A minibinder against a DUF6916 domain-containing protein

The target, a DUF6916 domain-containing protein from Sphingomonadales: MTNQPDAAPRPMTLELFQREVGGCFTISFTDARFDLHLREAQALKYHDPQIHARHPFSLLFVCADQRVLNQGTYAIDHERLGRLEIFIVPVGADASGVEYEAVFN

The starting design, a minibinder of 89 residues: QREVDVDFLLGAEEREGGFEAAIAYVASFPDSKILAAFRKRSDEDIRKAIELFKLLAGSIEVTDGASAYSELKLYNLAAELEDILKERQ

Predicted complex (target, then binder):
């Protein structure tokens, strides 16, 4: 069994999310649960090494629930990544659900 | 409802409050839809969009998650559009 010391918060990297494409990220409220499925994790074309410590990337989530969450930062749970805080924006809605986008730089 | 109005975007500089409206409009679509709409347009329209998106991004004072999201999205869309022009050459 390998002991790991308590570490600084895990950096949010593109590679971390790319492994979880297709996975479920959950936002829970007292009376509601929104299951966001990660459809895409992609590096952005725009990158300024003088500004960005990490290569910027985007996530696209799809949620079957027709109710639209306002843009904002939510606590989002994932079985392997744990509890994350992510700013998301609703960018589309149709009969199959609502799309949400997040960007990291 | 589901289609990006390219002419609305390209006219942003000529309307009072047009920059704020264009920033919000872009933020309401996935990048793929914006890019798909411009793939159907002339090189001239794409060049106008590149300059506009850089101008919109440059006008944003980044103070919170929403302004950071919009700034990064706009700069990235400009870079993506530049690549589309390169593909056409």
């Amino acid at each position: 069994m390998t002991n790991q010391p308590d570490a600084a918060p895990r950096p949010m990297t593109l590679e971390l999310f790319q492994r979880e494409v297709g996975g479920c990220f959950t936002i829970s409220f007292t009376d509601a649960r929104f299951d966001l499925h990660l459809r895409e994790a992609q590096a952005l074309k725009y990158h300024d090494p003088q500004i960005h410590a990490r290569h910027p990337f985007s996530l696209l989530f799809v949620c079957a629930d027709q109710r639209v969450l306002n843009q904002g930062t939510y606590a989002i749970d994932h079985e392997r990544l744990g509890r994350l805080e992510i700013f998301i924006v609703p960018v589309g809605a149709d009969a199959s659900g609502v799309e949400y986008e997040a960007v990291f730089n | 409802q589901r289609e990006v109005d390219v002419d609305f975007l390209l006219g942003a500089e000529e309307r009072e409050g047009g920059f704020e409206a264009a920033i919000a409009y872009v933020a309401s679509f996935p990048d793929s839809k914006i890019l798909a709409a411009f793939r159907k347009r002339s090189d001239e329209d794409i060049r106008k969009a590149i300059e506009l998106f850089k101008l919109l991004a440059g006008s944003i004072e980044v103070t919170d998650g929403a302004s950071a999201y919009s700034e990064l999205k706009l700069y990235n869309l400009a870079a993506e559009l530049e690549d589309i022009l390169k593909e056409r050459q």

The site on the target combines strands and loops. The strands present the hydrophobic side chains of F87, V89, V91 and V103, along with polar T73 and acidic E101. The loops contribute L44, K45, Y46, H52, P56 and N105. The binder meets this surface mainly with its fifth helix, while its residues 30 and 31 lie near target V91 and E101. Every structure described here, and every gain, loss or absence of change, is a computational estimate rather than a measurement. Each mutant is made from, and compared with, the best design so far, called the incumbent.

The first mutant carries A79→L in the fifth helix, where the alanine rests against target K45 and Y46. Computed binding goes down, and the starting design remains the incumbent. Leucine touches the same residues and finds no new partner. The contacts do not explain the loss, although the larger side chain may fit less easily against this loop.

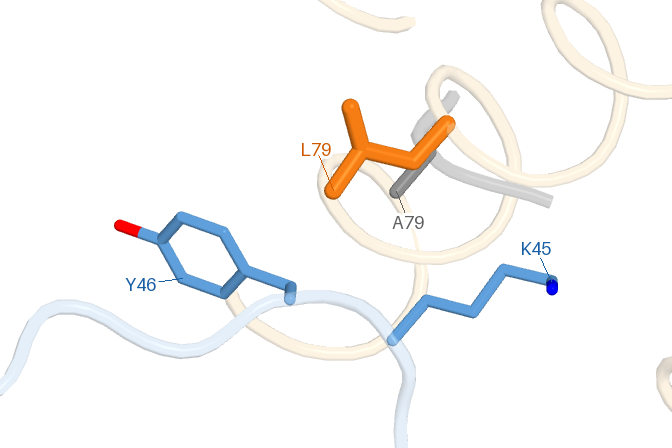
Binder mutation A79→L beside target K45 and Y46, with the old side chain in gray, the new one in orange and target residues in blue. Each close-up shows one of several predicted models, with close polar atoms joined by dashes; the text follows the consensus of the predictions, so the two can differ.

G65→D replaces a glycine of the same helix that only grazes target F87. Predicted affinity rises, and this mutant becomes the incumbent, so D65 is carried forward. The aspartate lies against F87 and forms a hydrogen bond to target T73. These added interactions probably account for the gain, and replacing a flexible glycine may also steady the helix.

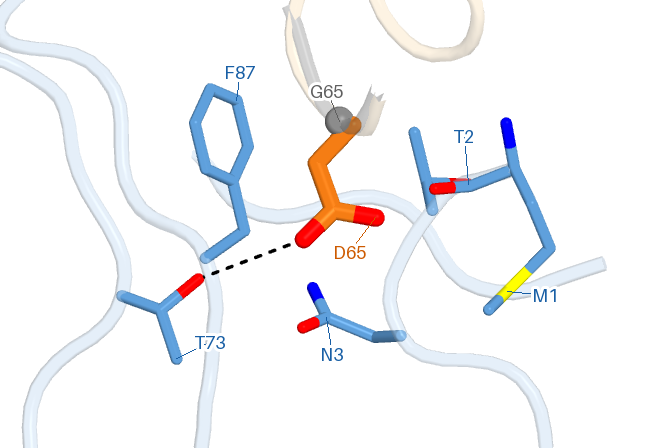
Binder mutation G65→D, with target residues including T73 and F87.

L72→M alters a leucine nestled among target L44, Y46, P56, V103 and N105. The mutation is predicted to be tolerated, without benefit, and leucine stays. Methionine keeps most of these neighbors, giving up N105 and reaching target H52. A flexible hydrophobic chain of similar volume appears to fill the space about equally well.

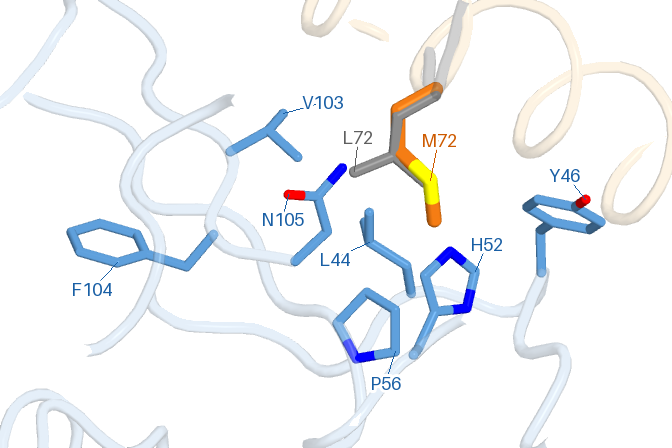
Binder mutation L72→M among target L44, Y46, H52, P56, V103 and N105.

L72→Y puts an aromatic ring in place of that same well-surrounded leucine. Computed binding is essentially level, and the incumbent is unchanged. Tyrosine retains the leucine's partners, adds target H52 and hydrogen-bonds to the backbone of target Y46, but binder A79 loses touch with Y46. The new interactions may be offset by the cost of accommodating the ring.

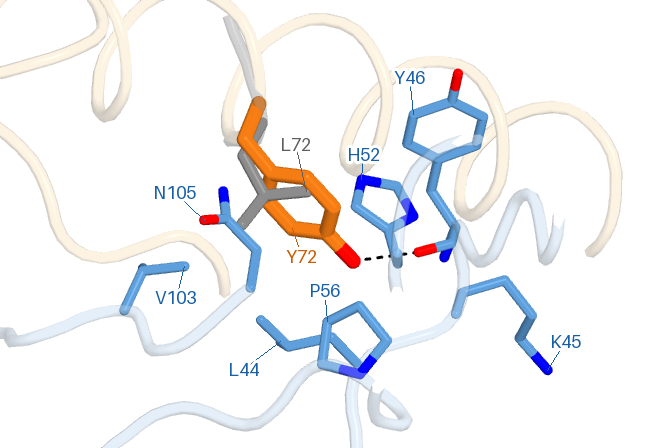
Binder mutation L72→Y, with target residues including L44, Y46, H52 and P56.

In E80→W, a glutamate of the fifth helix that leans on target K45 becomes a tryptophan. The calculation shows no real preference, so E80 is retained. The indole also lies against K45, while binder L72 loses contact with target P56. With no new partner to engage, the extra hydrophobic surface seems to have little use here.

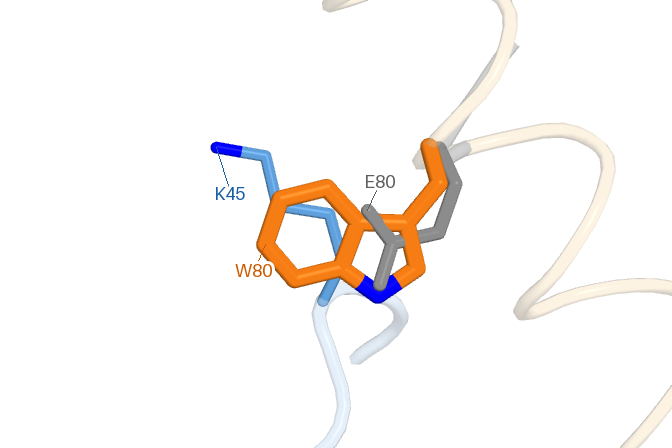
Binder mutation E80→W next to target K45.

Y69→E changes a tyrosine that extends from the fifth helix across target F87, V89, E101 and V103 and hydrogen-bonds to E101. Predicted affinity falls steeply, and the mutant is set aside. Glutamate still touches F87 and V103, but it loses V89 and brings a negative charge close to E101 in place of the hydrogen bond. Binder D65 also loses its bond to target T73, and binder A79 its contact with target K45. Lost aromatic packing is a likely cause, perhaps compounded by repulsion.

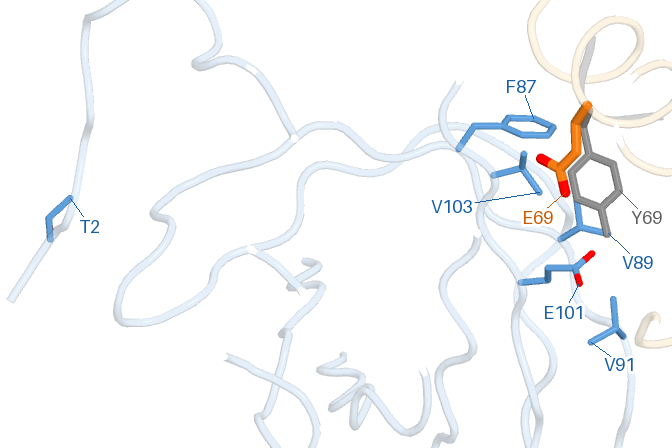
Binder mutation Y69→E, with target residues including F87, V89, E101 and V103.

Y75→L concerns another tyrosine of this helix, whose only partner is target Y46. The effect on computed binding is neutral, and the mutation is not adopted. Leucine maintains the contact with Y46, although binder L72 parts from target P56. The pairing evidently does not depend on an aromatic ring on the binder's side.

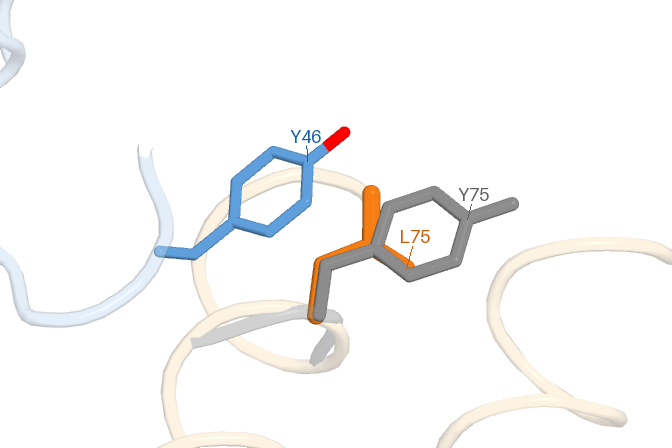
Binder mutation Y75→L beside target Y46.

L72→N introduces a polar amide where leucine meets target L44, Y46, P56, V103 and N105. It is strongly disfavored by the calculation, and the incumbent stands. Asparagine merely brushes target L44, Y46, H52, V103 and N105. Elsewhere, binder A66 loses a contact with target F87, and binder A79 its contact with Y46. Since methionine and tyrosine both serve here, the position appears to need a sizable nonpolar surface more than one exact shape.

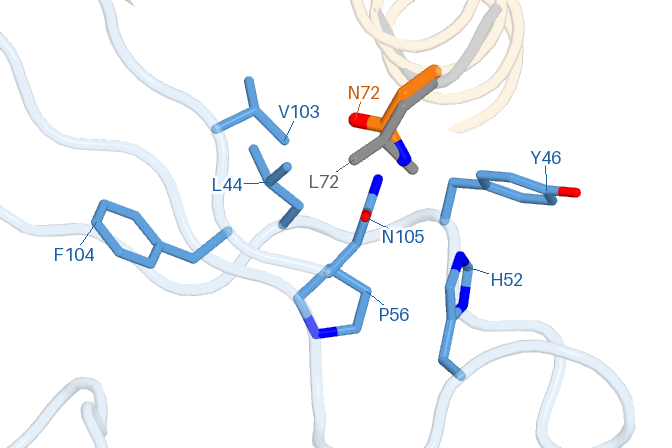
Binder mutation L72→N among target L44, Y46, H52, P56, V103 and N105.

Y69→A trims to a methyl group the tyrosine that covers target F87, V89 and V103 and bonds to E101. The mutation is predicted to be severely damaging, and Y69 is kept. Alanine reaches only F87. Because it introduces no charge, the result suggests that losing the tyrosine's ring and hydroxyl is costly in itself, even without the repulsion seen with glutamate.

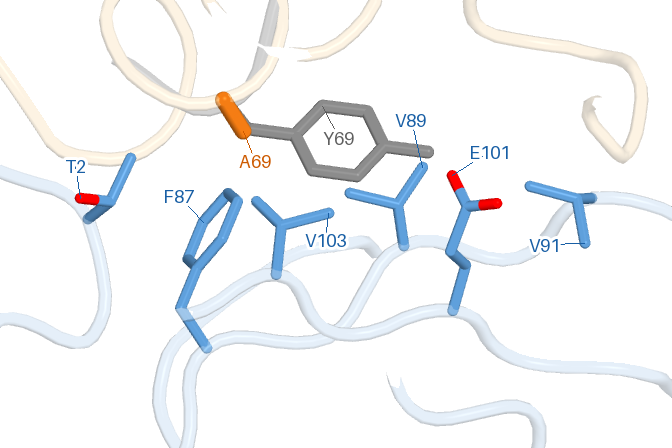
Binder mutation Y69→A, with target residues including F87, V89, E101 and V103.

D31→F lies in the binder's third helix, where the aspartate sits near the like charge of target E101. Predicted affinity hardly moves, and the incumbent is retained. Phenylalanine settles against target L44, S58, E101 and V103, and its backbone hydrogen-bonds to E101. Meanwhile binder L72 loses its contacts with target L44, Y46 and P56. The ring may compete with L72 for the same patch, cancelling what is gained by removing the charge.

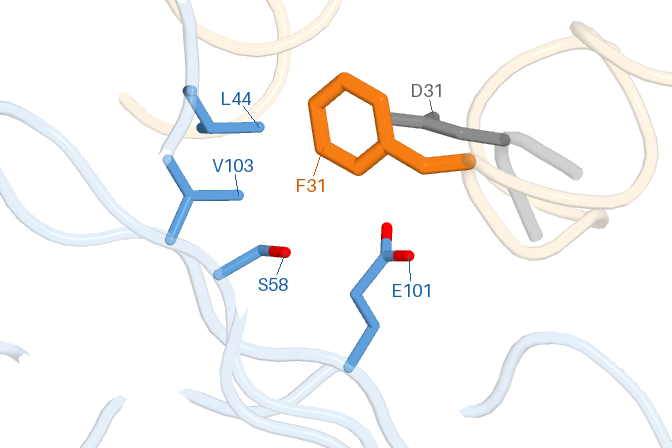
Binder mutation D31→F with target L44, S58, E101 and V103.

N76→E replaces an asparagine of the fifth helix that touches target L44 and Y46 and hydrogen-bonds to the backbone of K45 and Y46. The calculation disfavors this mutant, and it is dropped. Glutamate preserves the backbone bonds, but it now lies against L44 and K45, and binder A79 separates from K45 and Y46. The longer, charged side chain probably makes those bonds at the expense of a close fit between helix and loop.

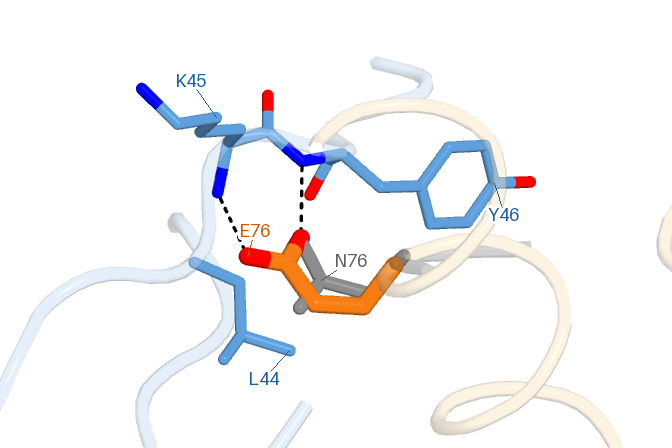
Binder mutation N76→E beside target L44, K45 and Y46.

Y75→N exchanges the tyrosine resting on target Y46 for a small polar residue. Computed binding holds steady, leaving the incumbent in place. Asparagine still touches Y46. With aromatic, aliphatic and amide side chains all performing alike, this position seems to contribute little that is specific.

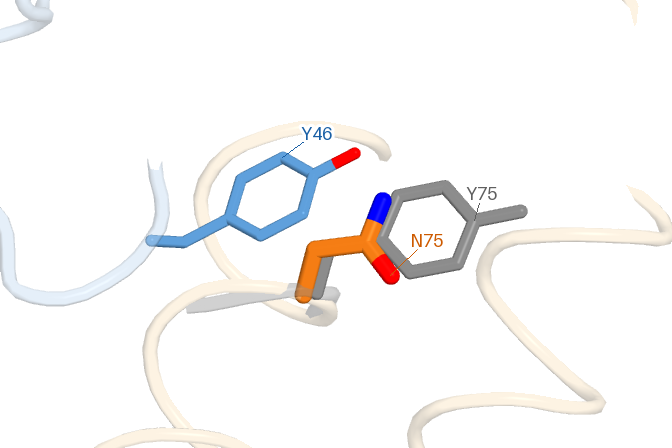
Binder mutation Y75→N next to target Y46.

K73→N substitutes a neutral amide for the lysine of the fifth helix that forms a salt bridge with target E101. There is a large fall in predicted affinity, and the lysine stays. Asparagine scarcely reaches E101 and has no charge to pair with it. As no other contact is lost, the missing salt bridge is the most direct explanation.

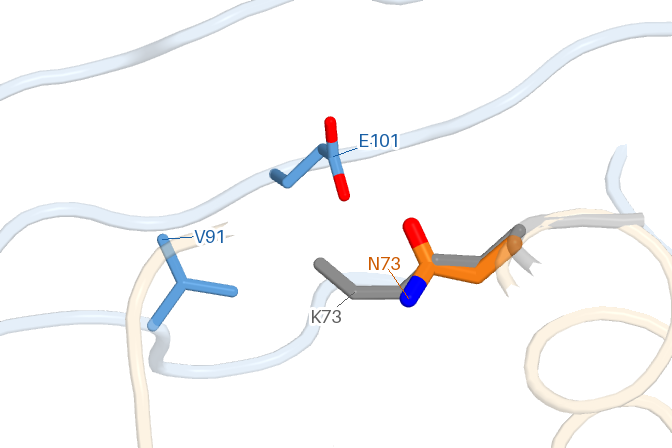
Binder mutation K73→N with target V91 and E101.

N76→S shortens the side chain that bonds to the backbone of target K45 and Y46. Computed binding goes down sharply, and N76 is retained. Serine touches only target L44, the backbone hydrogen bonds disappear, and binder A79 loses Y46. Taken with the glutamate mutant, this suggests a requirement for the proper reach: serine is too short to make the bonds, and glutamate makes them with altered packing.

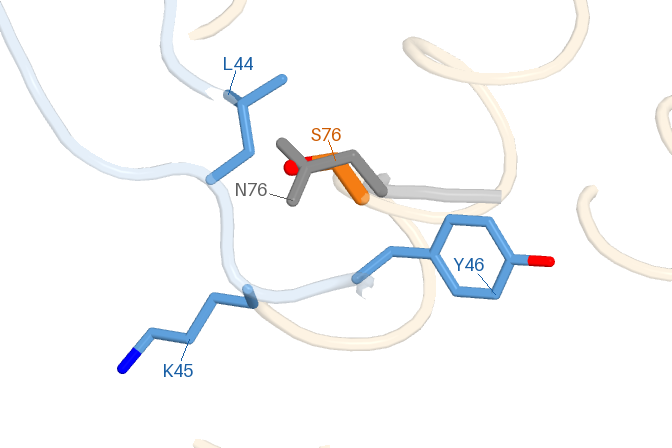
Binder mutation N76→S beside target L44, K45 and Y46.

D83→E lengthens an aspartate, farther along the fifth helix, that lies against target K45 and forms a salt bridge with it. The mutation is predicted to make little difference and is not carried forward. Glutamate keeps the contact but loses the salt bridge. This ion pair therefore seems less valuable than the one made by binder K73, possibly because it lies toward the edge of the site, where water screens charges.

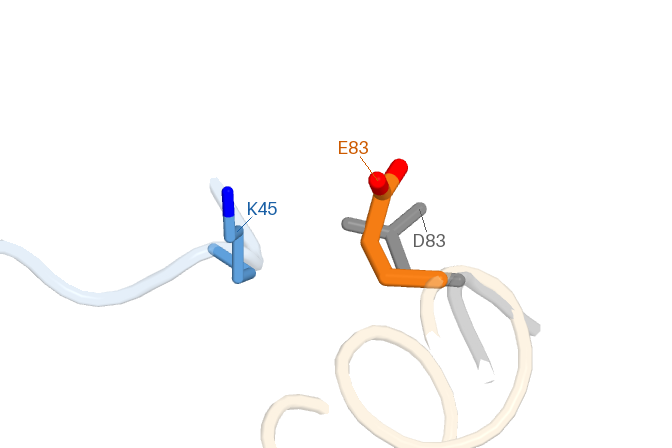
Binder mutation D83→E next to target K45.

D31→T places a small, neutral, hydroxyl-bearing residue where the aspartate faces the negative charge of target E101. The mutation is predicted to be advantageous, and the mutant becomes the incumbent. Threonine hydrogen-bonds to E101 through both its side chain and its backbone. Binder D83 no longer packs closely against target K45, though their salt bridge persists. Unlike phenylalanine, threonine leaves the contacts of binder L72 intact, so the gain plausibly comes from turning repulsion into hydrogen bonding without disturbing that packing.

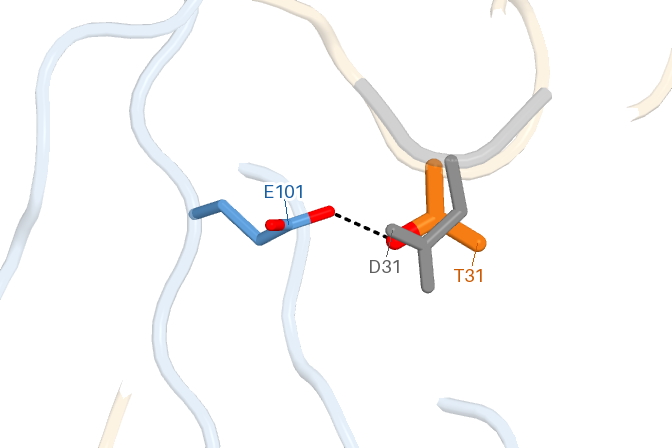
Binder mutation D31→T beside target E101.

The best design overall combines G65→D and D31→T. The calculation favors it over the starting design by a wide margin, and its interface is predicted with confidence.

Its sequence is: QREVDVDFLLGAEEREGGFEAAIAYVASFPTSKILAAFRKRSDEDIRKAIELFKLLAGSIEVTDDASAYSELKLYNLAAELEDILKERQ

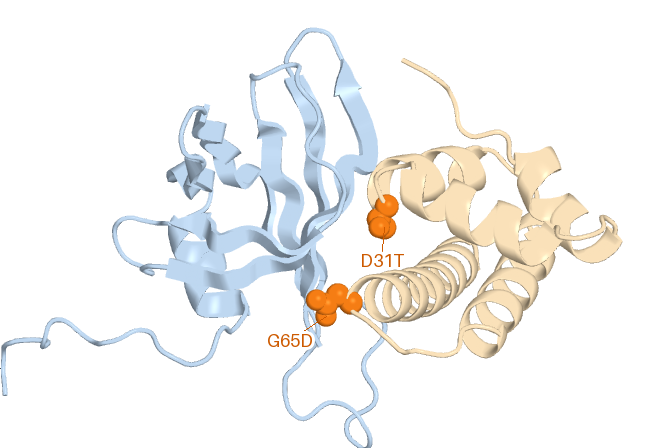
The whole final complex, with the target in pale blue, the binder in pale orange and the changed binder side chains, T31 and D65, as orange spheres.

The predictions favor a binder whose interface is carried by positions 69, 72, 73 and 76, along one face of a helix. Position 69 is best served, among the residues tried, by a tyrosine that covers target F87, V89 and V103 while bonding to E101. Position 72 calls for a bulky, largely nonpolar side chain against target L44, Y46 and P56, with leucine, methionine and tyrosine about equivalent. Position 73 wants a long, positive side chain to pair with E101, and position 76 an asparagine whose reach matches the backbone of target K45 and Y46.

Around this core, the predictions favor small polar additions that leave the central packing undisturbed: an aspartate at binder position 65 to engage target T73, and a threonine at position 31 to engage target E101. Binder positions 75, 80 and 83 accept the substitutions tried but gain nothing from them. The changes to avoid, by these calculations, are placing negative charge near target E101, removing the tyrosine at 69 or the lysine at 73, putting a small polar residue at 72, lengthening or shortening the side chain at 76, and enlarging the alanine at 79 to leucine.